# Tuning a nanobody against a chalcone isomerase-like protein

The target is a chalcone isomerase-like protein from *Ectothiorhodosinus mongolicus*, or possibly one domain of it. Its site combines strands, loops and helices, with both nonpolar and charged side chains.

Target sequence: MITRAKKVWFAPLALMLMLSSSLGAVSMIPSNQDLVLKSSGTATWMRFVRVYDAALFAPSDARVEQVLQKDVPLSLKIEYLIGVSADNIVKAADVALARQHGPEVLDRYSTHIQRLHQSYQSTEPGDRYRLDYRPGEGISLWFNDQYLVSINDDKFARLYVGIWLGEQPLSERLRTALLNWED

Starting nanobody: QVQLVESGGGLAKPGGSLRLSCVATGTFDRILLAGWYRQAPGKDRELVAEITFDGSTNYADSVKGRFTISRDDAKNAVYLQMSDLKSEDTAVYYCNIFVGDPEIFGGAEEEYWGQGTRVTVSS

In silico complex, binder last:
């Protein structure tokens, strides 16, 4: 029965080709084209040294409560006004995360934190970051309109957005400005 | 948690002196910026004097040459020496302190205000 050996050989090849064509790429999180400017504020050092301007973008019909609950997509656009080393950007984020979360939570996400923080670059005045969040998907980071990294974990993404918008944030004054929407 | 303890206010005569003290207690890295503000009745709160962690000072024009701000980092204390007091110095004086790590930029510092200390200058 020569025909039985050929049948087995065809079945593995067909399955392999179908899987390879449909599962090839993890795309970047889609552009937040439907987002509009909601608020802006300035991060300062010692009250008067302006470090960066931040702008919060969300859907035109979103309410601030939905942003606080991370129920809608958002973008945080940051323009640095001074040079800050990548190490100091990472250190500031680590301080905020440690203020907000216990060591068990931070250890759970240590690989995600490491991937994201390895992507930070030192700034010159005028350099821009964008952090994009999509509910149920994750976050992506952009530097001067160039893609750096995505973390496809919604729980981590919510935690990381909390650096600016959560309780005990990096800056209470900036959080207040970013949540003060005109309506 | 950081707590500020203010002292040294009270009544003075014109030409007299007072020394305000503000002591920060609790867990923090260091005092980055400290200052004194004042608010007279019916007026906005205004800066009187401030001092940075590197010792640089800034004074309101109305108090230059009469007031001196200083700090003692071993005691986490900030002082305002007020000399040649005038009736227009009558106000509630507030201590304002920023604490944090001087190498971290972008809002990781924490701001604290004192409850206020009354200074009255009258004959």
């Amino acid at each position: 029965m020569i025909t039985r050996a050929k049948k087995v050989w065809f079945a593995p090849l067909a399955l392999m080709l179908m899987l390879s064509s449909s599962l090839g790429a993890v795309s970047m999180i889609p552009s937040n084209q439907d987002l509009v400017l909601k608020s802006s504020g300035t991060a300062t050092w010692m009250r008067f040294v302006r470090v960066y301007d931040a702008a919060l973008f969300a859907p035109s019909d979103a309410r601030v409560e939905q942003v606080l609950q991370k129920d809608v997509p958002l973008s945080l656009k940051i323009e640095y006004l001074i040079g800050v080393s990548a190490d100091n950007i990472v250190k500031a984020a680590d301080v905020a995360l440690a203020r907000q979360h216990g060591p068990e939570v931070l250890d759970r996400y240590s690989t995600h934190i490491q991937r994201l923080h390895q992507s930070y670059q030192s700034t010159e005045p005028g350099d821009r970051y964008r952090l994009d969040y999509r509910p149920g998907e994750g976050i992506s980071l952009w530097f001067n309109d160039q893609y750096l990294v995505s973390i496809n974990d919604d729980k981590f993404a919510r935690l990381y957005v909390g650096i600016w918008l959560g309780e005990q944030p990096l800056s209470e004054r900036l959080r207040t400005a970013l949540l003060n929407w005109e309506d | 948690q950081v707590q500020l303890v203010e002292s040294g206010g009270g009544l003075a005569k014109p030409g007299g002196s007072l020394r305000l003290s503000c002591v920060a207690t609790g867990t923090f890295d260091r005092i980055l910026l400290a200052g004194w503000y004042r608010q007279a009745p019916g007026k906005d709160r205004e800066l009187v004097a401030e001092i940075t962690f590197d010792g640089s000072t800034n004074y309101a024009d109305s108090v230059k040459g009469r007031f001196t701000i200083s700090r003692d980092d071993a005691k986490n204390a900030v002082y305002l020496q007020m000399s040649d007091l005038k009736s227009e110095d009558t106000a509630v004086y507030y201590c304002n302190i920023f604490v944090g790590d001087p190498e971290i930029f972008g809002g990781a510092e924490e701001e604290y205000w004192g409850q206020g200390t009354r200074v009255t200058v009258s004959s």

All structures and binding outcomes here are predictions, with no experimental measurements behind them. Residues are numbered sequentially along each chain, and every substitution is in the binder.

## Step 1

Q: Does I104V+A108G enhance binding to the target?

A: Yes, it greatly enhances predicted binding and becomes the running best. In the binder's CDR3 loop, Val104 keeps isoleucine's contacts with target Lys91 and Ala92 and adds Val95, while the backbone hydrogen bond to target Trp45 passes to binder Pro102. Gly108 trades a backbone bond to target Arg99 for one to the Leu170 backbone. Smaller side chains may let the loop settle better, though neither substitution can be credited alone.

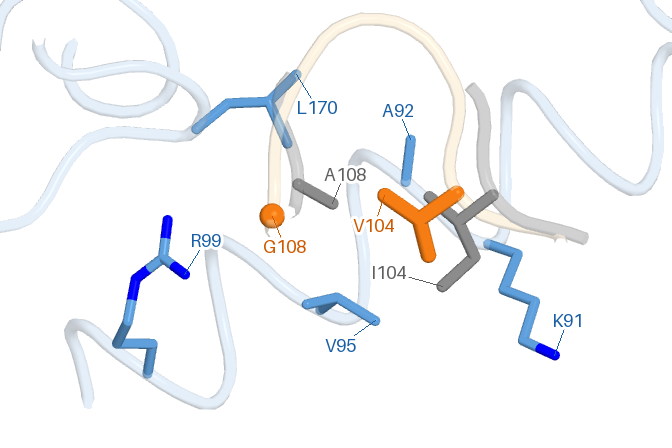
I104V+A108G near target Lys91, Ala92, Val95, Arg99 and Leu170, with old side chains gray, new ones orange and target residues blue. These views use one predicted model apiece and draw its polar contacts as dashes; the description keeps to bonds found in a majority of the models.

## Step 2

Q: Does E109P+E111Y make the nanobody bind better?

A: No, it is predicted to bind far worse. In CDR3, Glu109 lay against target Trp45 and hydrogen-bonded to the Met46 and Arg47 backbone, while binder Glu111 formed a salt bridge with Arg47. The variant cannot be placed reliably, so the loss of these acidic groups is only a plausible cause.

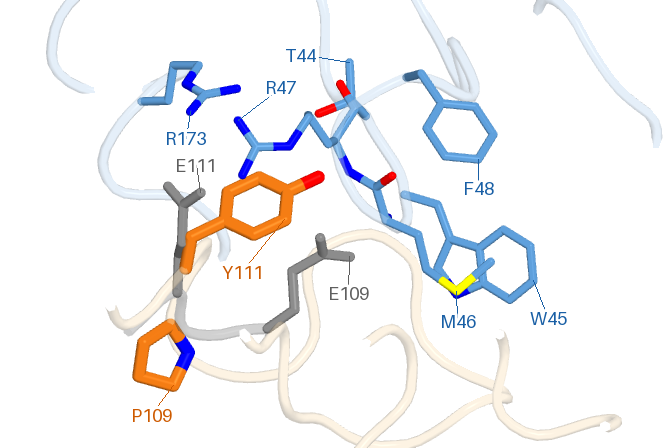
E109P+E111Y overlaid on the earlier pose, near target Trp45, Met46 and Arg47.

## Step 3

Q: Would you expect P102V+F105P to help the binder engage the target?

A: No, it is expected to hinder engagement. Binder Phe105, in CDR3, touched target Trp45, Val51, Val84 and Asn88, whereas proline reaches only Trp45. Binder Val102 rests against Trp45 but loses the backbone hydrogen bond. Proline probably leaves much of the ring's space unfilled.

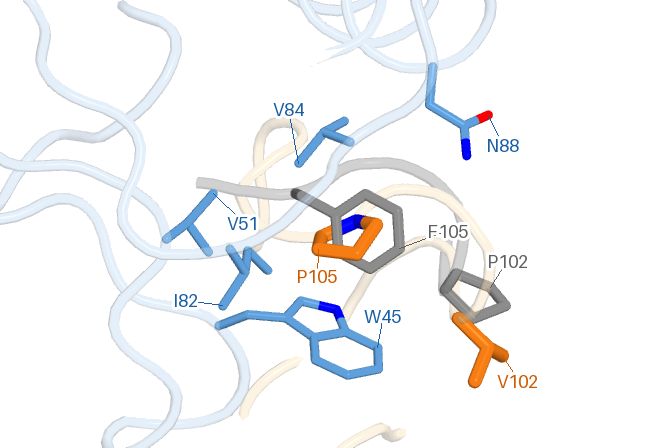
P102V+F105P near target Trp45, Val51, Val84 and Asn88.

## Step 4

Q: Relative to the running best, is F98Y+F105Y a tighter or a looser binder?

A: Neither; predicted affinity is about the same, and the running best stays. In CDR3, Tyr98 still lies against target Arg47, and Tyr105 keeps phenylalanine's partners. The added hydroxyls seem tolerated, with the rings doing the same job as before.

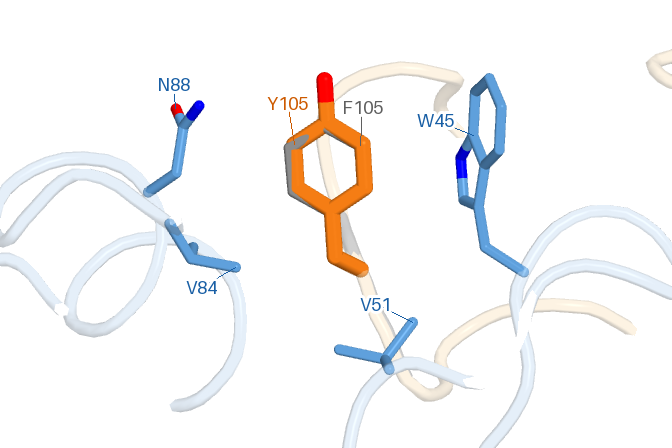
F105Y among target Trp45, Val51, Val84 and Asn88.

## Step 5

Q: Does V104I+F105I make this a weaker binder?

A: Yes, it is predicted to be much weaker. Binder Ile104 keeps valine's contacts, but Ile105 retains only target Val51, and binder Asp101 loses its salt bridge to target Lys91. A short, branched side chain probably cannot replace a flat ring against target Trp45.

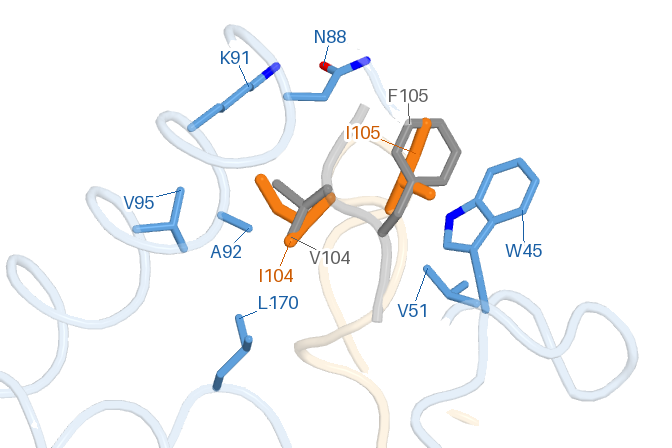
V104I+F105I near target Trp45, Val51, Lys91 and Val95.

## Step 6

Q: Does L32R+F105L enhance binding?

A: No, it sharply reduces predicted binding. In CDR1, Arg32 presses against target Met46, which leucine only grazed. Binder Leu105 keeps target Trp45, Val51 and Val84 but loses Asn88. These modest changes do not explain so large a drop; the missing ring or the added charge may matter.

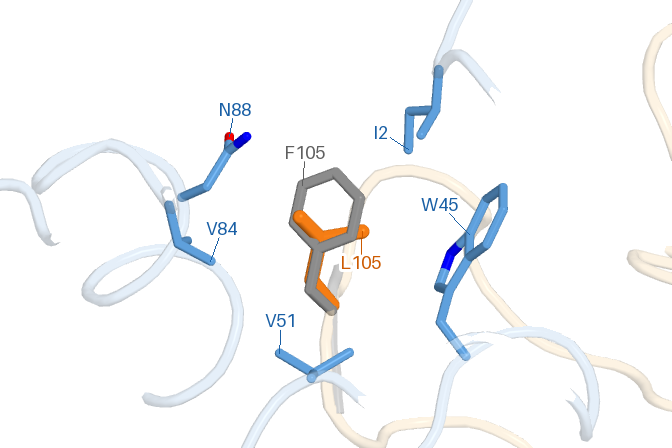
F105L near target Trp45, Val51, Val84 and Asn88.

## Step 7

Q: Does F105M+G106Q make the nanobody bind better?

A: No, modelled binding is far worse, and no dependable pose emerges. Binder Gly106 lightly brushed target Ala43 through Trp45, Val51, Tyr52, Leu170 and Ser171. Glutamine may fit poorly in that enclosed spot, while methionine removes the neighbouring ring.

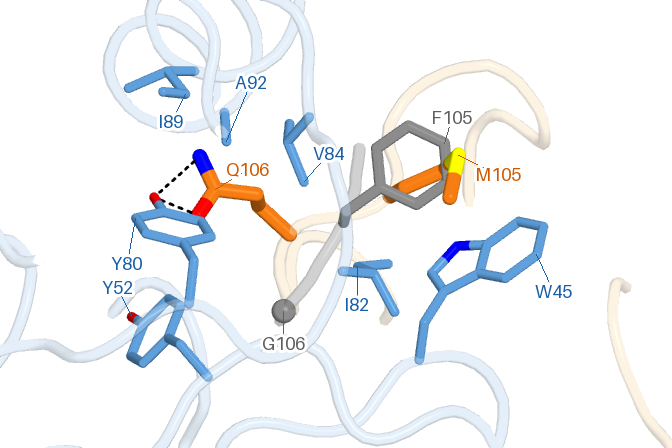
F105M+G106Q near target Trp45, Tyr52, Ile82 and Val84.

## Step 8

Q: Would you expect P102V+E109D to help engagement?

A: No, it is predicted to hinder it. Binder Val102 keeps the backbone bond to target Trp45 this time. Binder Asp109 still bonds to the target's Met46 backbone but loses Trp45 and Arg47, suggesting that glutamate's extra length is useful.

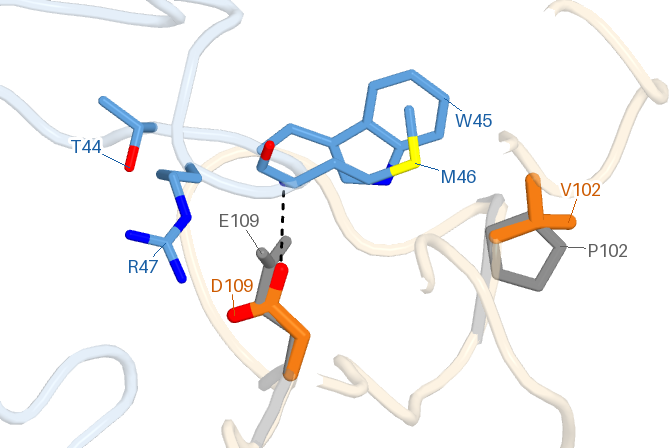
P102V+E109D beside target Thr44, Trp45, Met46 and Arg47.

## Step 9

Q: Is F105V+G108E tighter or looser than the running best?

A: Much looser, by prediction. Valine removes the binder's ring beside target Trp45, and glutamate replaces the glycine that bonded to target Leu170. With the variant's placement uncertain, contacts cannot show which substitution is responsible.

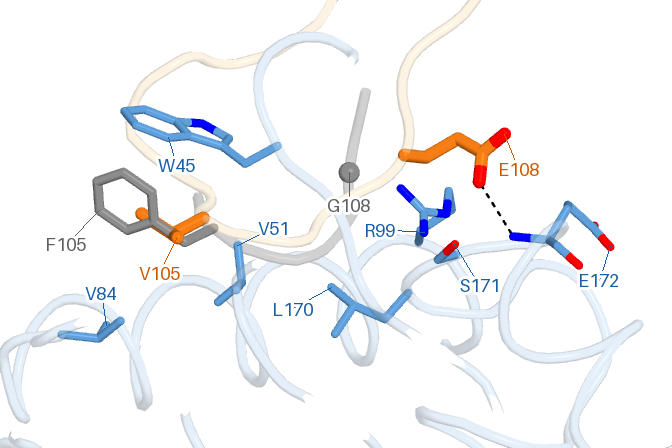
F105V+G108E near target Trp45, Val51, Leu170 and Glu172.

## Step 10

Q: Does V104G+G106L weaken the binder?

A: Yes, computed binding is weaker. Binder Leu106 nestles against target Ala43, Trp45, Val51, Tyr52 and Leu170. However, binder Gly104 gives up the target helix at Lys91, Ala92 and Val95, and binder Phe53 and Asp101 also lose contacts. The new packing apparently fails to compensate.

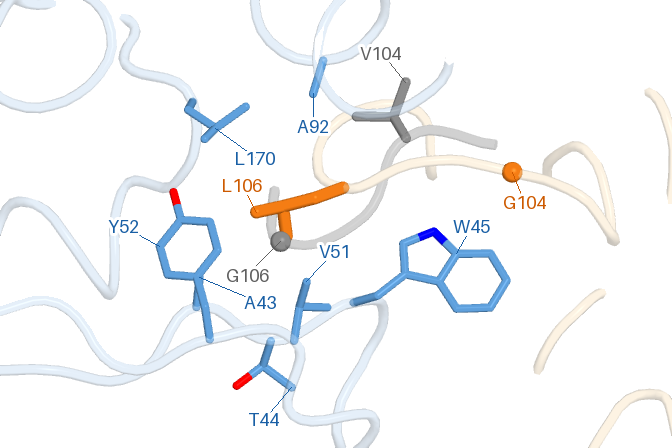
V104G+G106L near target Trp45, Tyr52, Ala92 and Leu170.

## Step 11

Q: Does L33I+G108E enhance binding?

A: Yes, it enhances predicted binding and becomes the running best. In CDR1, Ile33 keeps target Met46 and adds Arg47. Binder Glu108 preserves the backbone bond to target Leu170, rests against Glu172 and hydrogen-bonds to its backbone. Elsewhere, binder Glu50 gains a salt bridge to target Arg47, and binder Gly106 a backbone bond to target Thr44. Either substitution could drive the gain, but the result points to F105V as the likelier problem in step 9.

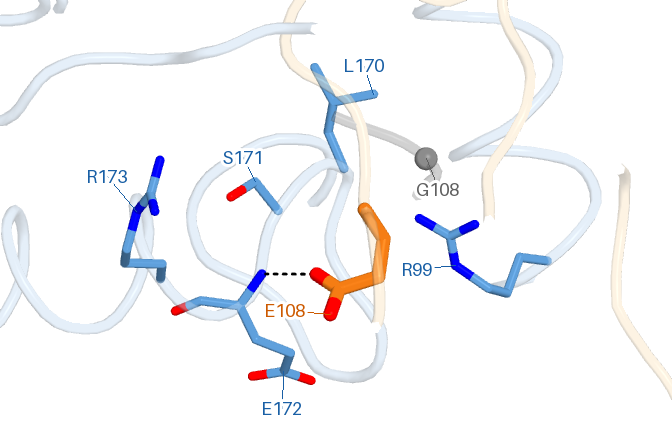
G108E near target Arg99, Leu170, Ser171 and Glu172.

## Step 12

Q: Does D101N+F105R make the new running best bind better?

A: No, predicted binding falls steeply, and the pose is unresolved. Asparagine removes the binder charge that paired with target Lys91. Arginine would bring a positive charge to the largely nonpolar patch around target Trp45, probably a poor match.

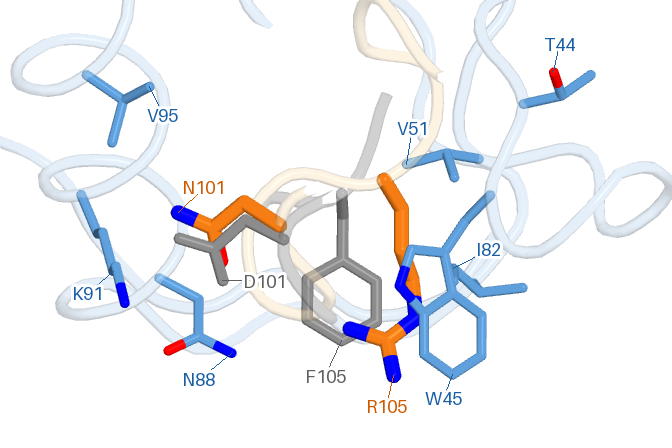
D101N+F105R overlaid on the earlier pose, near target Trp45, Asn88 and Lys91.

## Step 13

Q: Would you expect F105R+E110Q to help engagement?

A: No, it is expected to hinder it severely, again without a reliable placement. Binder Glu110 had no persistent target contact, so suspicion falls mainly on arginine replacing the ring against target Trp45, Val51 and Val84.

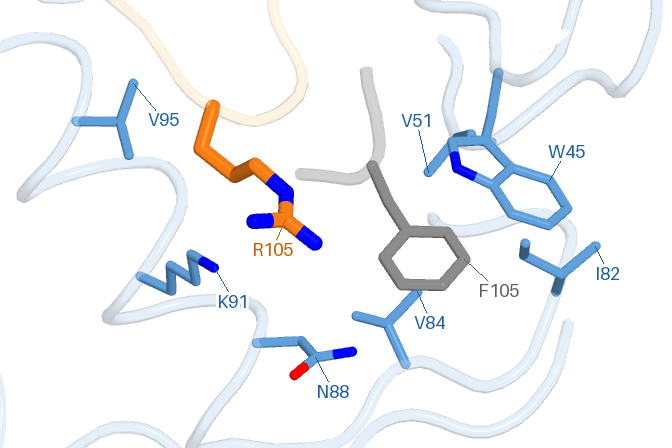
F105R overlaid on the earlier pose, near target Trp45, Val51 and Val84.

## Step 14

Q: Relative to the running best, is F53L+F105M tighter or looser?

A: Looser, as modelled. In CDR2, Phe53 lay against target Trp45 and Met46, while leucine merely skims Met46. Binder Met105 keeps target Trp45, Val51 and Val84 but loses Asn88. Both replacements are nonpolar, suggesting that size and shape matter too.

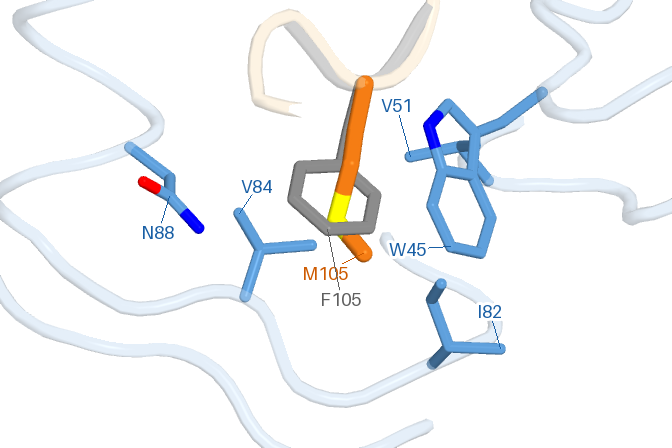
F105M near target Trp45, Val51, Val84 and Asn88.

## Step 15

Q: Does I33Y+E108I make this a weaker binder?

A: Yes, it is predicted to be far weaker, with no trustworthy pose. Binder Tyr33 may crowd target Met46 and Arg47, where isoleucine fitted. Binder Ile108 lacks the polar side chain that probably secured the target's Glu172 backbone. Their effects cannot be separated.

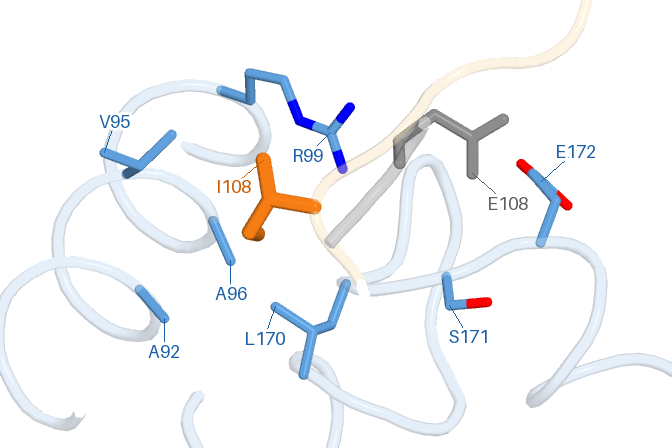
E108I near target Arg99, Leu170 and Glu172.

## What this target wants

The overall best design comes from step 11 and carries L33I+I104V+A108E relative to the start. It is predicted to bind far better than the starting nanobody, with moderate confidence in the modelled interface.

Final sequence: QVQLVESGGGLAKPGGSLRLSCVATGTFDRILIAGWYRQAPGKDRELVAEITFDGSTNYADSVKGRFTISRDDAKNAVYLQMSDLKSEDTAVYYCNIFVGDPEVFGGEEEEYWGQGTRVTVSS

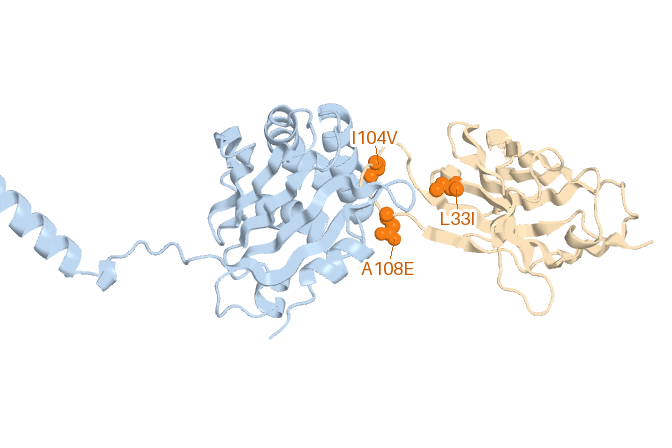
The final complex, with the target pale blue, the binder pale orange and side chains that differ from the start as orange spheres.

The predictions favor an aromatic ring at binder position 105, against target Trp45, Val51, Val84 and Asn88. Phenylalanine or tyrosine serves. Every variant without an aromatic ring there fares worse, although each also carries another substitution.

Around that ring, they favor a compact nonpolar Val104 against the target helix, a small Gly106, and glutamates at 108 and 109 that reach the target backbone. Binder Ile33, Phe53 and Phe98 provide nonpolar cover for target Trp45 through Arg47. Acidic side chains meet the site's positive charges: binder Glu50 pairs with target Arg47, and binder Asp101 and Glu103 with target Lys91.

The paired substitutions argue against aliphatic or positively charged residues at binder position 105 and, more tentatively, against enlarging 33 or 106, trimming 53, stripping 104 to glycine, or replacing Glu109.